Designing a nanobody against a Cro/Cl family transcriptional regulator

The target, a Cro/Cl family transcriptional regulator from Gammaproteobacteria: MSPIEVAVKAVGSQAALARELGVSAPFVSQMVSGVKNVPPGLCRAIEALTGGEVTAEQLRPDVFERVATESAA

The starting nanobody, numbered sequentially rather than by an antibody scheme: QVQLVESGGGLVQAGGSLRLSCAASGSTSGLRIMGWYRQAPGKQRDFLAVILDDGRTKYADSVKGRFTISRDNAKNTAYLQMNSLKVEDTAVYYCAAFIRGGGLLTYWGQGTQVTVSS

Computed backbone of the complex, before any changes:
């Protein structure tokens, strides 16, 4: 499953995710189908809505920096 | 334009509790999503908790049962009650918000330091 599909499942449905984000259901459908990328400005909101199950780094790896999980060790 | 100001950080002993506040000011109509992240030096900014304007909440697995988010919509303020604090909870804590009509950006506060001593 793509990260956006995981986010839809975690929230419950495409309609639920659209309501939570304050965007249209067609916009969510386009992100799920791959017609549109996830906008960088939504990635943290989606991350929050999934309880961190999906991260901004997974949704848009081209935008968000990747950091090793144990960088301080 | 929205400004987020965190407060309530400080030094606390392990096992202790601390309550953070995040006051939103400015153009706050449409303030749907408020949440908390934290960032320790050299690490990613980690999601902790979110609360929606209708009161629904979600938590990262790492803090479930220890942290509680709430909000007072009349004051445009979110709260994070942190219990059973551990040394690894030491970080800068950031309030985050998504505002309807504010574009495709997450708004961030300046952060408040929380230090948990053993």
């Amino acid at each position: 499953m793509s990260p956006i599909e995981v986010a839809v499942k975690a929230v419950g449905s495409q309609a639920a995710l659209a309501r939570e984000l304050g965007v249209s259901a067609p916009f969510v459908s386009q992100m799920v189908s791959g017609v549109k990328n996830v906008p960088p400005g939504l990635c943290r909101a989606i991350e929050a809505l999934t309880g961190g199950e999906v991260t901004a780094e997974q949704l848009r790896p081209d935008v968000f920096e990747r950091v090793a999980t144990e960088s301080a060790a | 334009q929205v400004q987020l100001v965190e407060s309530g950080g400080g030094l606390v002993q392990a096992g202790g509790s601390l309550r953070l506040s995040c006051a939103a000011s400015g153009s706050t109509s449409g303030l749907r999503i408020m949440g908390w992240y934290r960032q320790a030096p050299g690490k990613q900014r980690d999601f902790l908790a979110v609360i929606l304007d209708d009161g629904r909440t979600k938590y990262a697995d790492s803090v479930k049962g220890r942290f509680t988010i709430s909000r007072d919509n009349a004051k445009n303020t979110a709260y994070l009650q942190m219990n059973s604090l551990k040394v690894e909870d030491t970080a800068v804590y950031y309030c985050a918000a998504f505002i309807r009509g504010g574009g495709l950006l997450t708004y961030w506060g300046q952060g408040t330091q929380v230090t948990v001593s053993s």

Every structure and every judgment of binding here comes from computation, not from experiment.

1. The first mutant was V50I/R100A/L104P. Binder Val50 lay against target Ala48, Leu104 against target Leu42, and Arg100 just grazed target Gly22. The interface was predicted to become weaker, so the starting sequence remained the working design. Ile50 additionally reached target Leu49, Ala100 settled against Gly22, and Pro104 still met Leu42, none of which explained the decline.

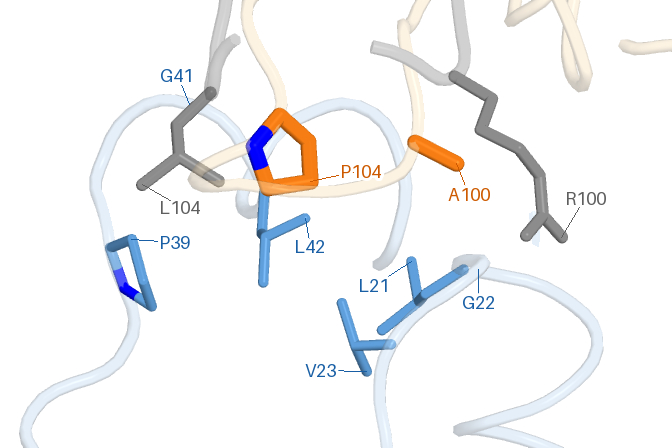
L104P and R100A near target Gly22 and Leu42, with old side chains in gray, new ones in orange and target residues in blue. The close-ups each come from a single predicted structure, whose polar contacts are dashed; the text counts only contacts that most of the models share.

2. R32H changed a CDR1 arginine that only brushed target Glu20. The mutant ranked above the working design in predicted binding and replaced it. His32 lay against Glu20 and hydrogen-bonded to it. Binder Ile33 gained target Ala45, while Phe98 gained target Leu21 and Gly101 formed a backbone hydrogen bond with it. The shorter side chain probably let CDR1 and CDR3 seat more closely.

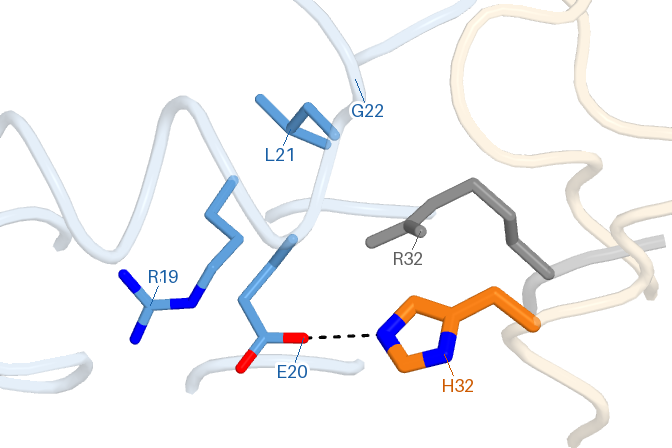
R32H beside target Arg19, Glu20 and Leu21.

3. L52F enlarged a CDR2 side chain resting on target Leu49. The calculations suggested that this weakened binding, and it was dropped. Phe52 kept Leu49, but binder Phe98 moved from target Leu21 toward Arg44 and Ala48, and Gly103 gained a backbone bond to target Gly22. His32 and Ile33 lost their packing against target Glu20 and Ala45, so the ring may have fitted poorly among these particular neighbors.

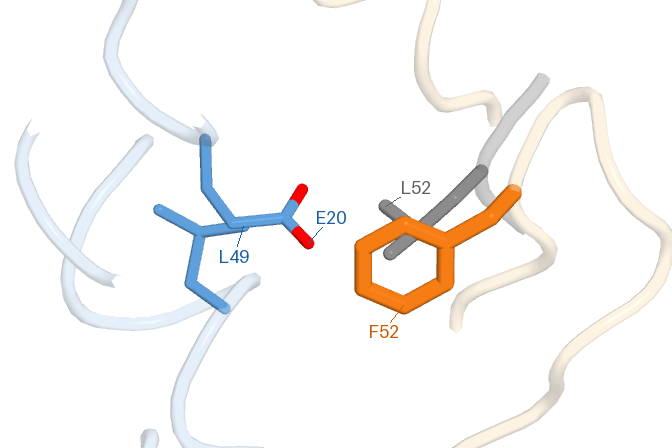
L52F with target Glu20 and Leu49.

4. In S29A/H32Y/T106D, binder Ser29 had no lasting contact, His32 bonded to target Glu20, and Thr106 hydrogen-bonded to the backbone of target Gly41 and leaned on Arg44. The modelled interface became much weaker. Ala29 stayed free and Tyr32 preserved the Glu20 bond, but Asp106 hardly reached Gly41 or Arg44, forming no salt bridge despite its charge. That loss was a plausible cause, though hydrophobic contacts shifted elsewhere too.

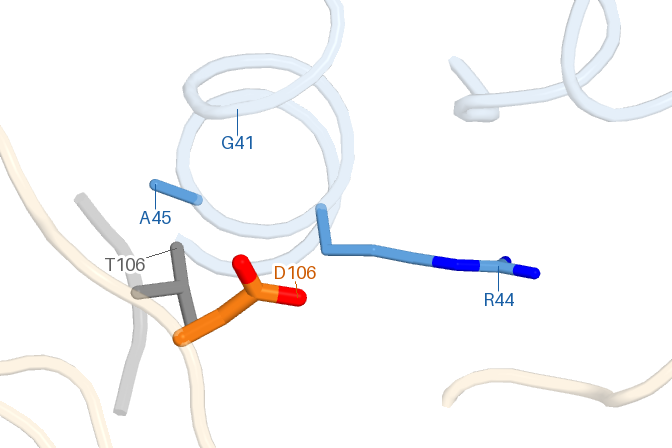
T106D near target Gly41, Arg44 and Ala45.

5. R56S/F98L/R100F replaced two binder arginines salt-bridged to target Glu20, with Arg100 also touching Gly22 and bonding to the Arg19 backbone. Binder Phe98 covered target Leu21, Leu42 and Ala45. As a predicted binder, the mutant fell far below the working design. Ser56 touched nothing consistently, Leu98 kept only Leu21, Phe100 kept only Gly22, and framework Tyr37 lost target Glu47. Polar pairing and hydrophobic cover went together, so I could not separate their costs.

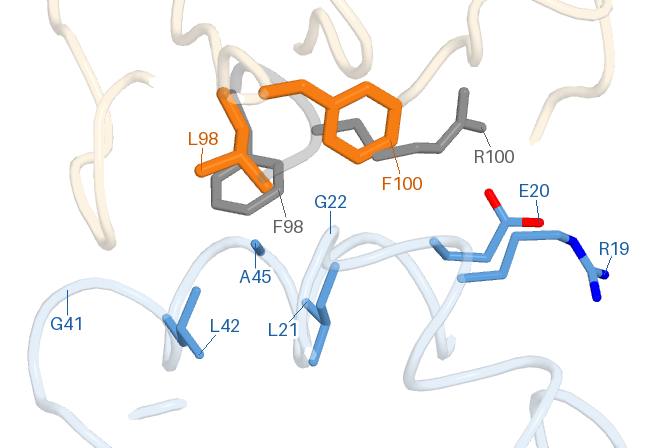
F98L and R100F with target Glu20, Leu21, Gly22, Leu42 and Ala45.

6. F98W alone enlarged the binder ring lying over target Leu21, Leu42 and Ala45. The prediction was that it weakened binding. Trp98 sat over Arg44, Ala45 and Ala48 instead, and the backbone bonds from binder Gly101 to target Leu21 and from Thr106 to target Gly41 disappeared. The indole was probably too bulky to let CDR3 lie close.

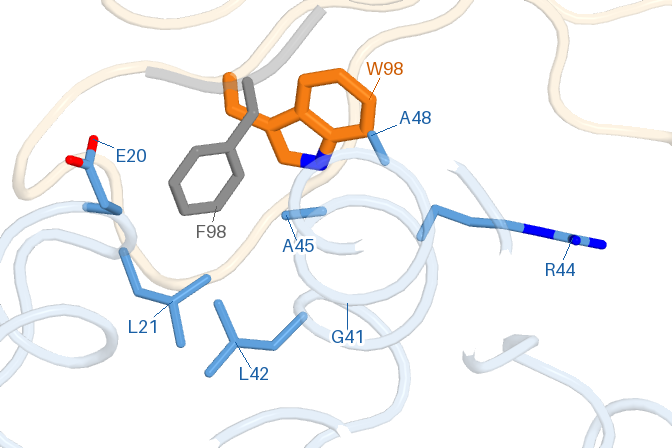
F98W among target Leu21, Leu42, Arg44, Ala45 and Ala48.

7. L52H/F98G/R100S altered binder Leu52 on target Leu49, Phe98 on the hydrophobic patch around target Ala45, and Arg100 at target Arg19, Glu20 and Gly22. The computed interface became far weaker. No reliable docking emerged, leaving no new contacts to read. Removing the central ring while making a hydrophobic neighbor polar was a likely burden.

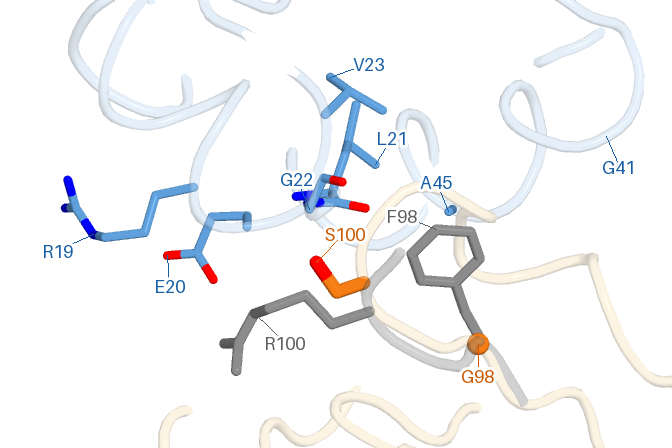
F98G and R100S, laid onto the earlier design's pose, near target Arg19, Glu20, Leu21 and Ala45.

8. Next came I33L/L52F/D53T. Binder Ile33 touched target Ala45 and Leu49, Leu52 shared Leu49, and Asp53 had no steady partner. This mutant ranked higher in predicted binding and became the working design. Leu33 and Phe52 both met Leu49, while Thr53 stayed free. Binder Phe98 traded target Leu21 and Leu42 for Arg44 and Ala48, and Leu104 gained a backbone bond to Leu21. Since L52F alone had hurt, one or both companion changes evidently mattered; perhaps leucine's different branching accommodated the ring.

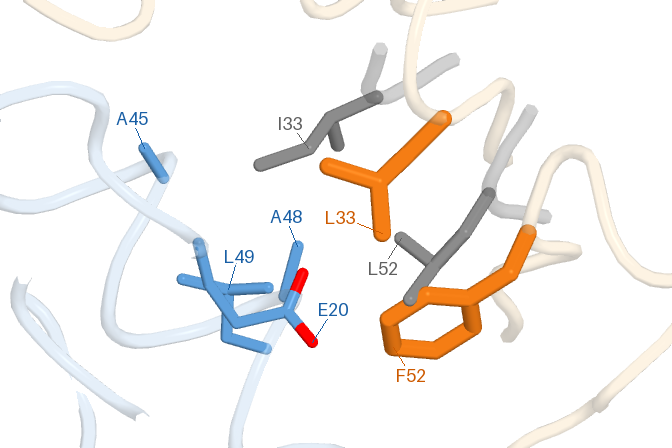
I33L and L52F with target Ala45, Ala48 and Leu49.

9. H32F/V50L/R100P changed binder His32 and Arg100, both bonded to target Glu20, and Val50, which rested on target Ala48. The calculations indicated much weaker binding. The mutant could not be placed with confidence. Neither new side chain at 32 or 100 could hydrogen-bond, and proline might have distorted CDR3, but these were chemical guesses.

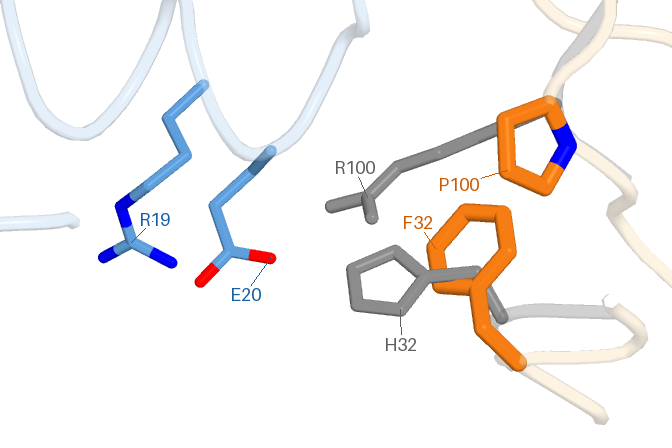
R100P and H32F, laid onto the earlier design's pose, beside target Arg19 and Glu20.

10. G102S added a small side chain at a CDR3 position with no persistent target contact. The predicted interface became neither stronger nor weaker, and Gly102 was retained. Ser102 found no partner either, suggesting room for a small residue but little to gain.

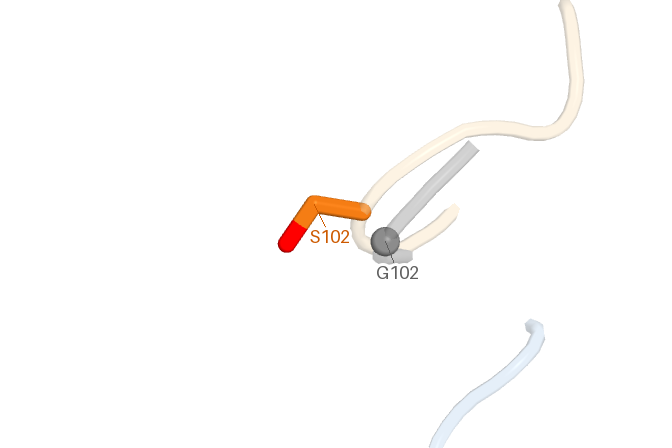
G102S, with no target residue close enough to be drawn.

11. In F52L/K58Q/F98W, binder Phe52 lay on target Leu49, Lys58 bonded to the Leu49 backbone and touched target Gly51, and Phe98 spanned target Arg44, Ala45 and Ala48. The mutant ranked far below the working design as a modelled binder. The pose shifted: Leu52 left Leu49, Gln58 kept only Gly51, and Trp98 lost Ala48. Binder Arg45 and Leu104 also lost their bonds to target Arg44 and Leu21. Tryptophan had already hurt alone, but losing hold of Leu49 probably contributed.

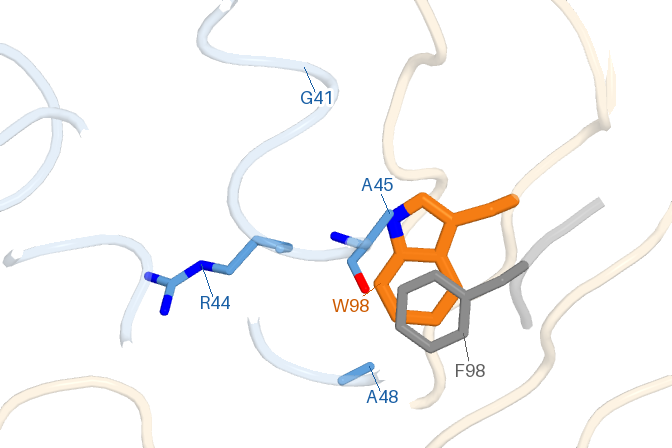
F98W near target Arg44, Ala45 and Ala48.

12. H32Y/R56Y/K58L replaced binder His32 and Arg56, both paired with target Glu20, and Lys58, which met target Leu49 and Gly51. Binding was predicted to weaken sharply. The model settled on no trustworthy arrangement. Leucine could not supply lysine's hydrogen bond to the target backbone, one possible reason among the three changes.

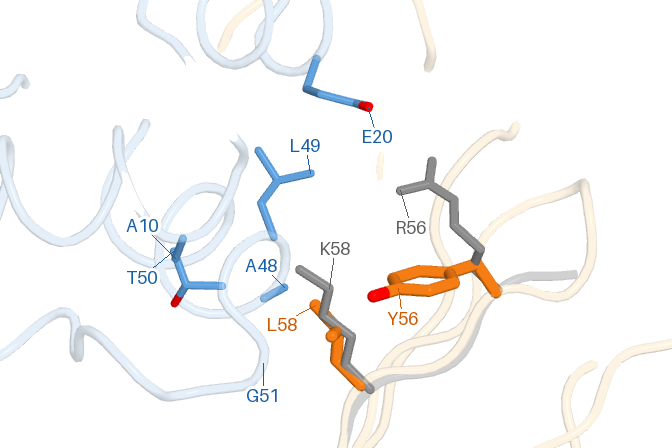
K58L and R56Y, laid onto the earlier design's pose, near target Glu20, Leu49 and Gly51.

13. V50P/F98Y/T106I changed binder Val50 on target Ala48, Phe98 on target Arg44, Ala45 and Ala48, and Thr106, now only loosely near target Gly41, Arg44 and Ala45. The computed interface became much weaker. Pro50 added target Gly51 and Ile106 leaned on Arg44, but Tyr98 lost Arg44, and binder Leu33 and Lys58 lost their interactions with target Leu49. Proline may have disturbed the strand supporting CDR2.

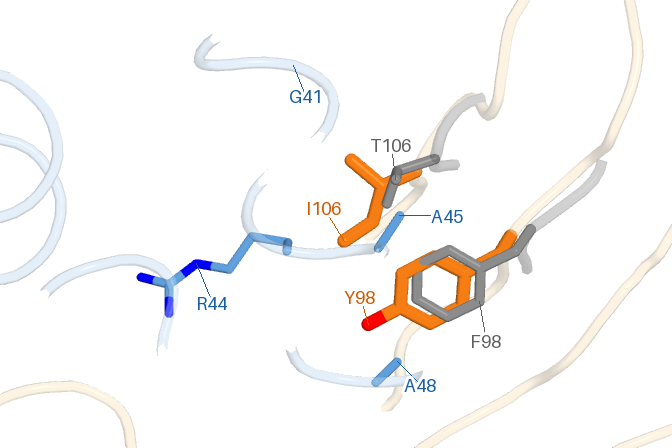
F98Y and T106I with target Gly41, Arg44, Ala45 and Ala48.

14. L33I/F52V/F98T altered both binder side chains covering target Leu49, along with the ring over target Arg44, Ala45 and Ala48. In predicted binding it ranked far below the working design. No dependable complex was obtained. The short, beta-branched valine and threonine presumably could not fill the space left by two phenylalanines.

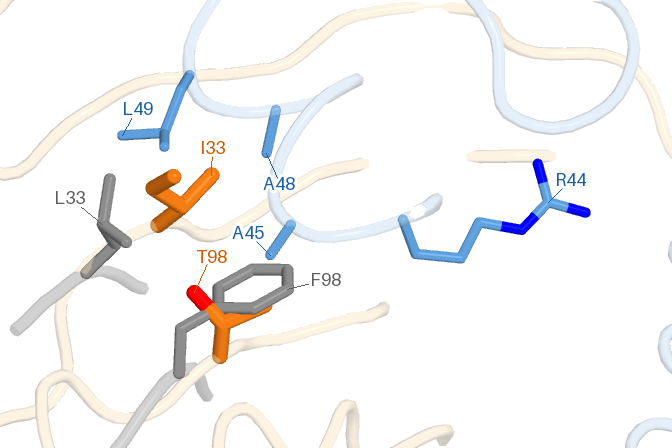
F98T and L33I near target Arg44, Ala45, Ala48 and Leu49.

15. In H32Y/L33I/G102A, binder His32 bonded to target Glu20, Leu33 touched target Leu49, and Gly102 was free. The calculations left binding about unchanged, and the working design stood. Tyr32 kept the bond and added packing, Ile33 kept Leu49, and Ala102 made no contact. Binder Tyr37, Phe47 and Arg56 lost interactions with target Arg44, Ala48 and Glu20 respectively, perhaps offsetting any gain. Tyrosine at 32 was thus tolerable, and unlikely by itself to explain mutants 4 and 12.

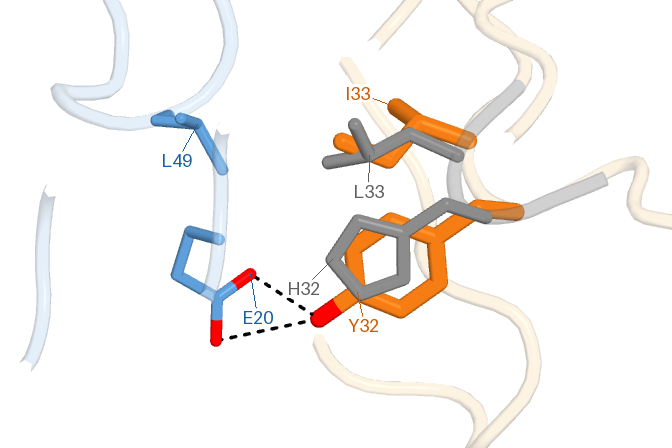
H32Y and L33I with target Glu20 and Leu49.

16. L33Y/G103Y/L104D changed binder Leu33 on target Leu49, Gly103 skimming the surface around target Gly22, and Leu104, which lay on target Leu21 and Ala45 and shared a backbone bond with Leu21. The interface was predicted to become far weaker. In a shifted pose, Tyr33 bonded to the Ala45 backbone and touched Ala48 and Leu49, but Tyr103 and Asp104 made no stable contact, and binder Phe98 lost target Arg44 and Ala48. A carboxylate probably suited Leu104's hydrophobic site poorly, and either tyrosine may have added crowding.

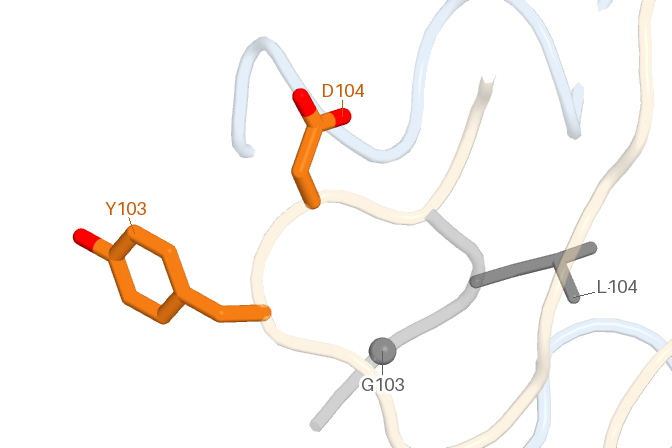
L104D and G103Y, with the old binder laid onto the new pose and no target residue close enough to be drawn.

17. T28V/H32N/R100H replaced binder Thr28, which had no regular contact, His32, bonded to target Glu20, and Arg100, bonded to Glu20 and the target Arg19 backbone. The mutant ranked higher as a predicted binder and became the working design. Val28 stayed free, Asn32 and His100 only grazed the Glu20 region, and binder Arg56 lost its salt bridge too. However, Leu33 gained target Ala48 and Thr106 gained target Arg44. Closer packing there may have outweighed exposed polar bonds, which compete with water, though no single change could be credited.

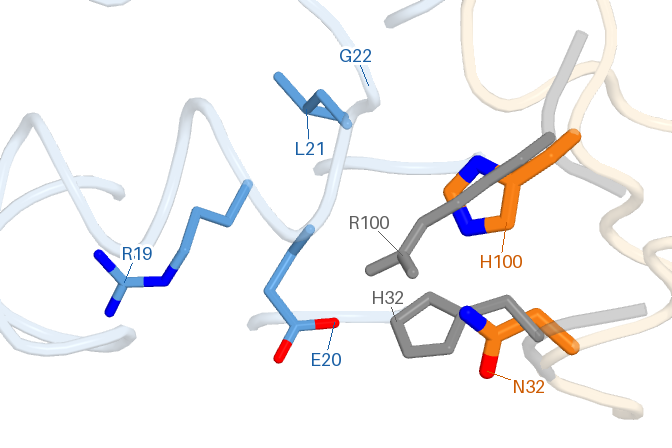
R100H and H32N beside target Arg19, Glu20, Leu21 and Gly22.

18. In L33I/V50I/Y59F, binder Leu33 covered target Ala48 and Leu49, Val50 touched Ala48, and Tyr59 brushed target Gly51. The prediction was for greatly weakened binding. Ile50 added Leu49, but Ile33 lost Ala48 and scarcely reached Leu49, while Phe59 remained marginal. Binder Thr106 lost target Arg44, although Arg56 regained target Glu20. Isoleucine at 33 had been tolerated in mutant 15, so the larger residue at 50 may have crowded it away.

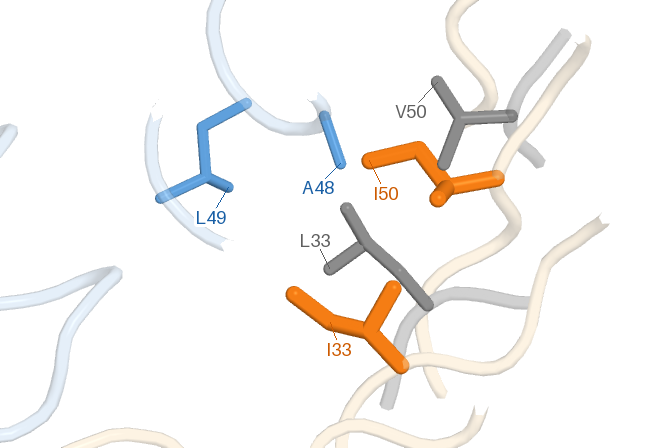
V50I and L33I with target Ala48 and Leu49.

The best design was mutant 17, which differed from the start by T28V/R32N/I33L/L52F/D53T/R100H. It ranked far above the start in predicted binding and had a confidently modelled interface.

Its sequence: QVQLVESGGGLVQAGGSLRLSCAASGSVSGLNLMGWYRQAPGKQRDFLAVIFTDGRTKYADSVKGRFTISRDNAKNTAYLQMNSLKVEDTAVYYCAAFIHGGGLLTYWGQGTQVTVSS

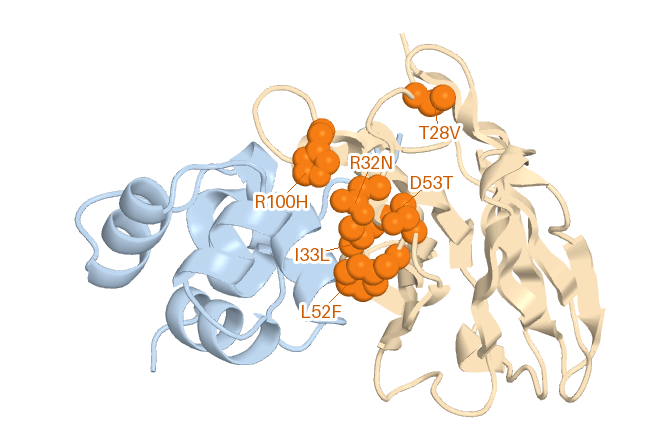
The whole final complex, with the target in pale blue, the binder in pale orange and side chains that differ from the start as orange spheres.

For this target, the predictions favored close, mostly hydrophobic cover of the helical surface at Arg44, Ala45, Ala48 and Leu49. On the binder, that meant phenylalanine at 98, leucine at 33 together with phenylalanine at 52, and a compact valine at 50. Binder Leu104 supplied a hydrophobic side chain and a backbone bond at target Leu21, Lys58 bonded to the target Leu49 backbone, and Thr106 lay against target Arg44. Framework Tyr37, Arg45, Phe47 and Trp108, never varied, held the stretch from target Arg44 to Gly52.

Near target Glu20, the favored design had modest polar side chains at binder positions 32 and 100, and salt bridges proved dispensable. The predictions argued against replacing Phe98 or Val50, introducing proline at the interface, or putting aspartate at 104 or 106. Most of those warnings came from combined changes, and only tryptophan at 98 was isolated. Neighboring residues were best judged together, as Phe52 was unfavorable alone yet belonged to the best design.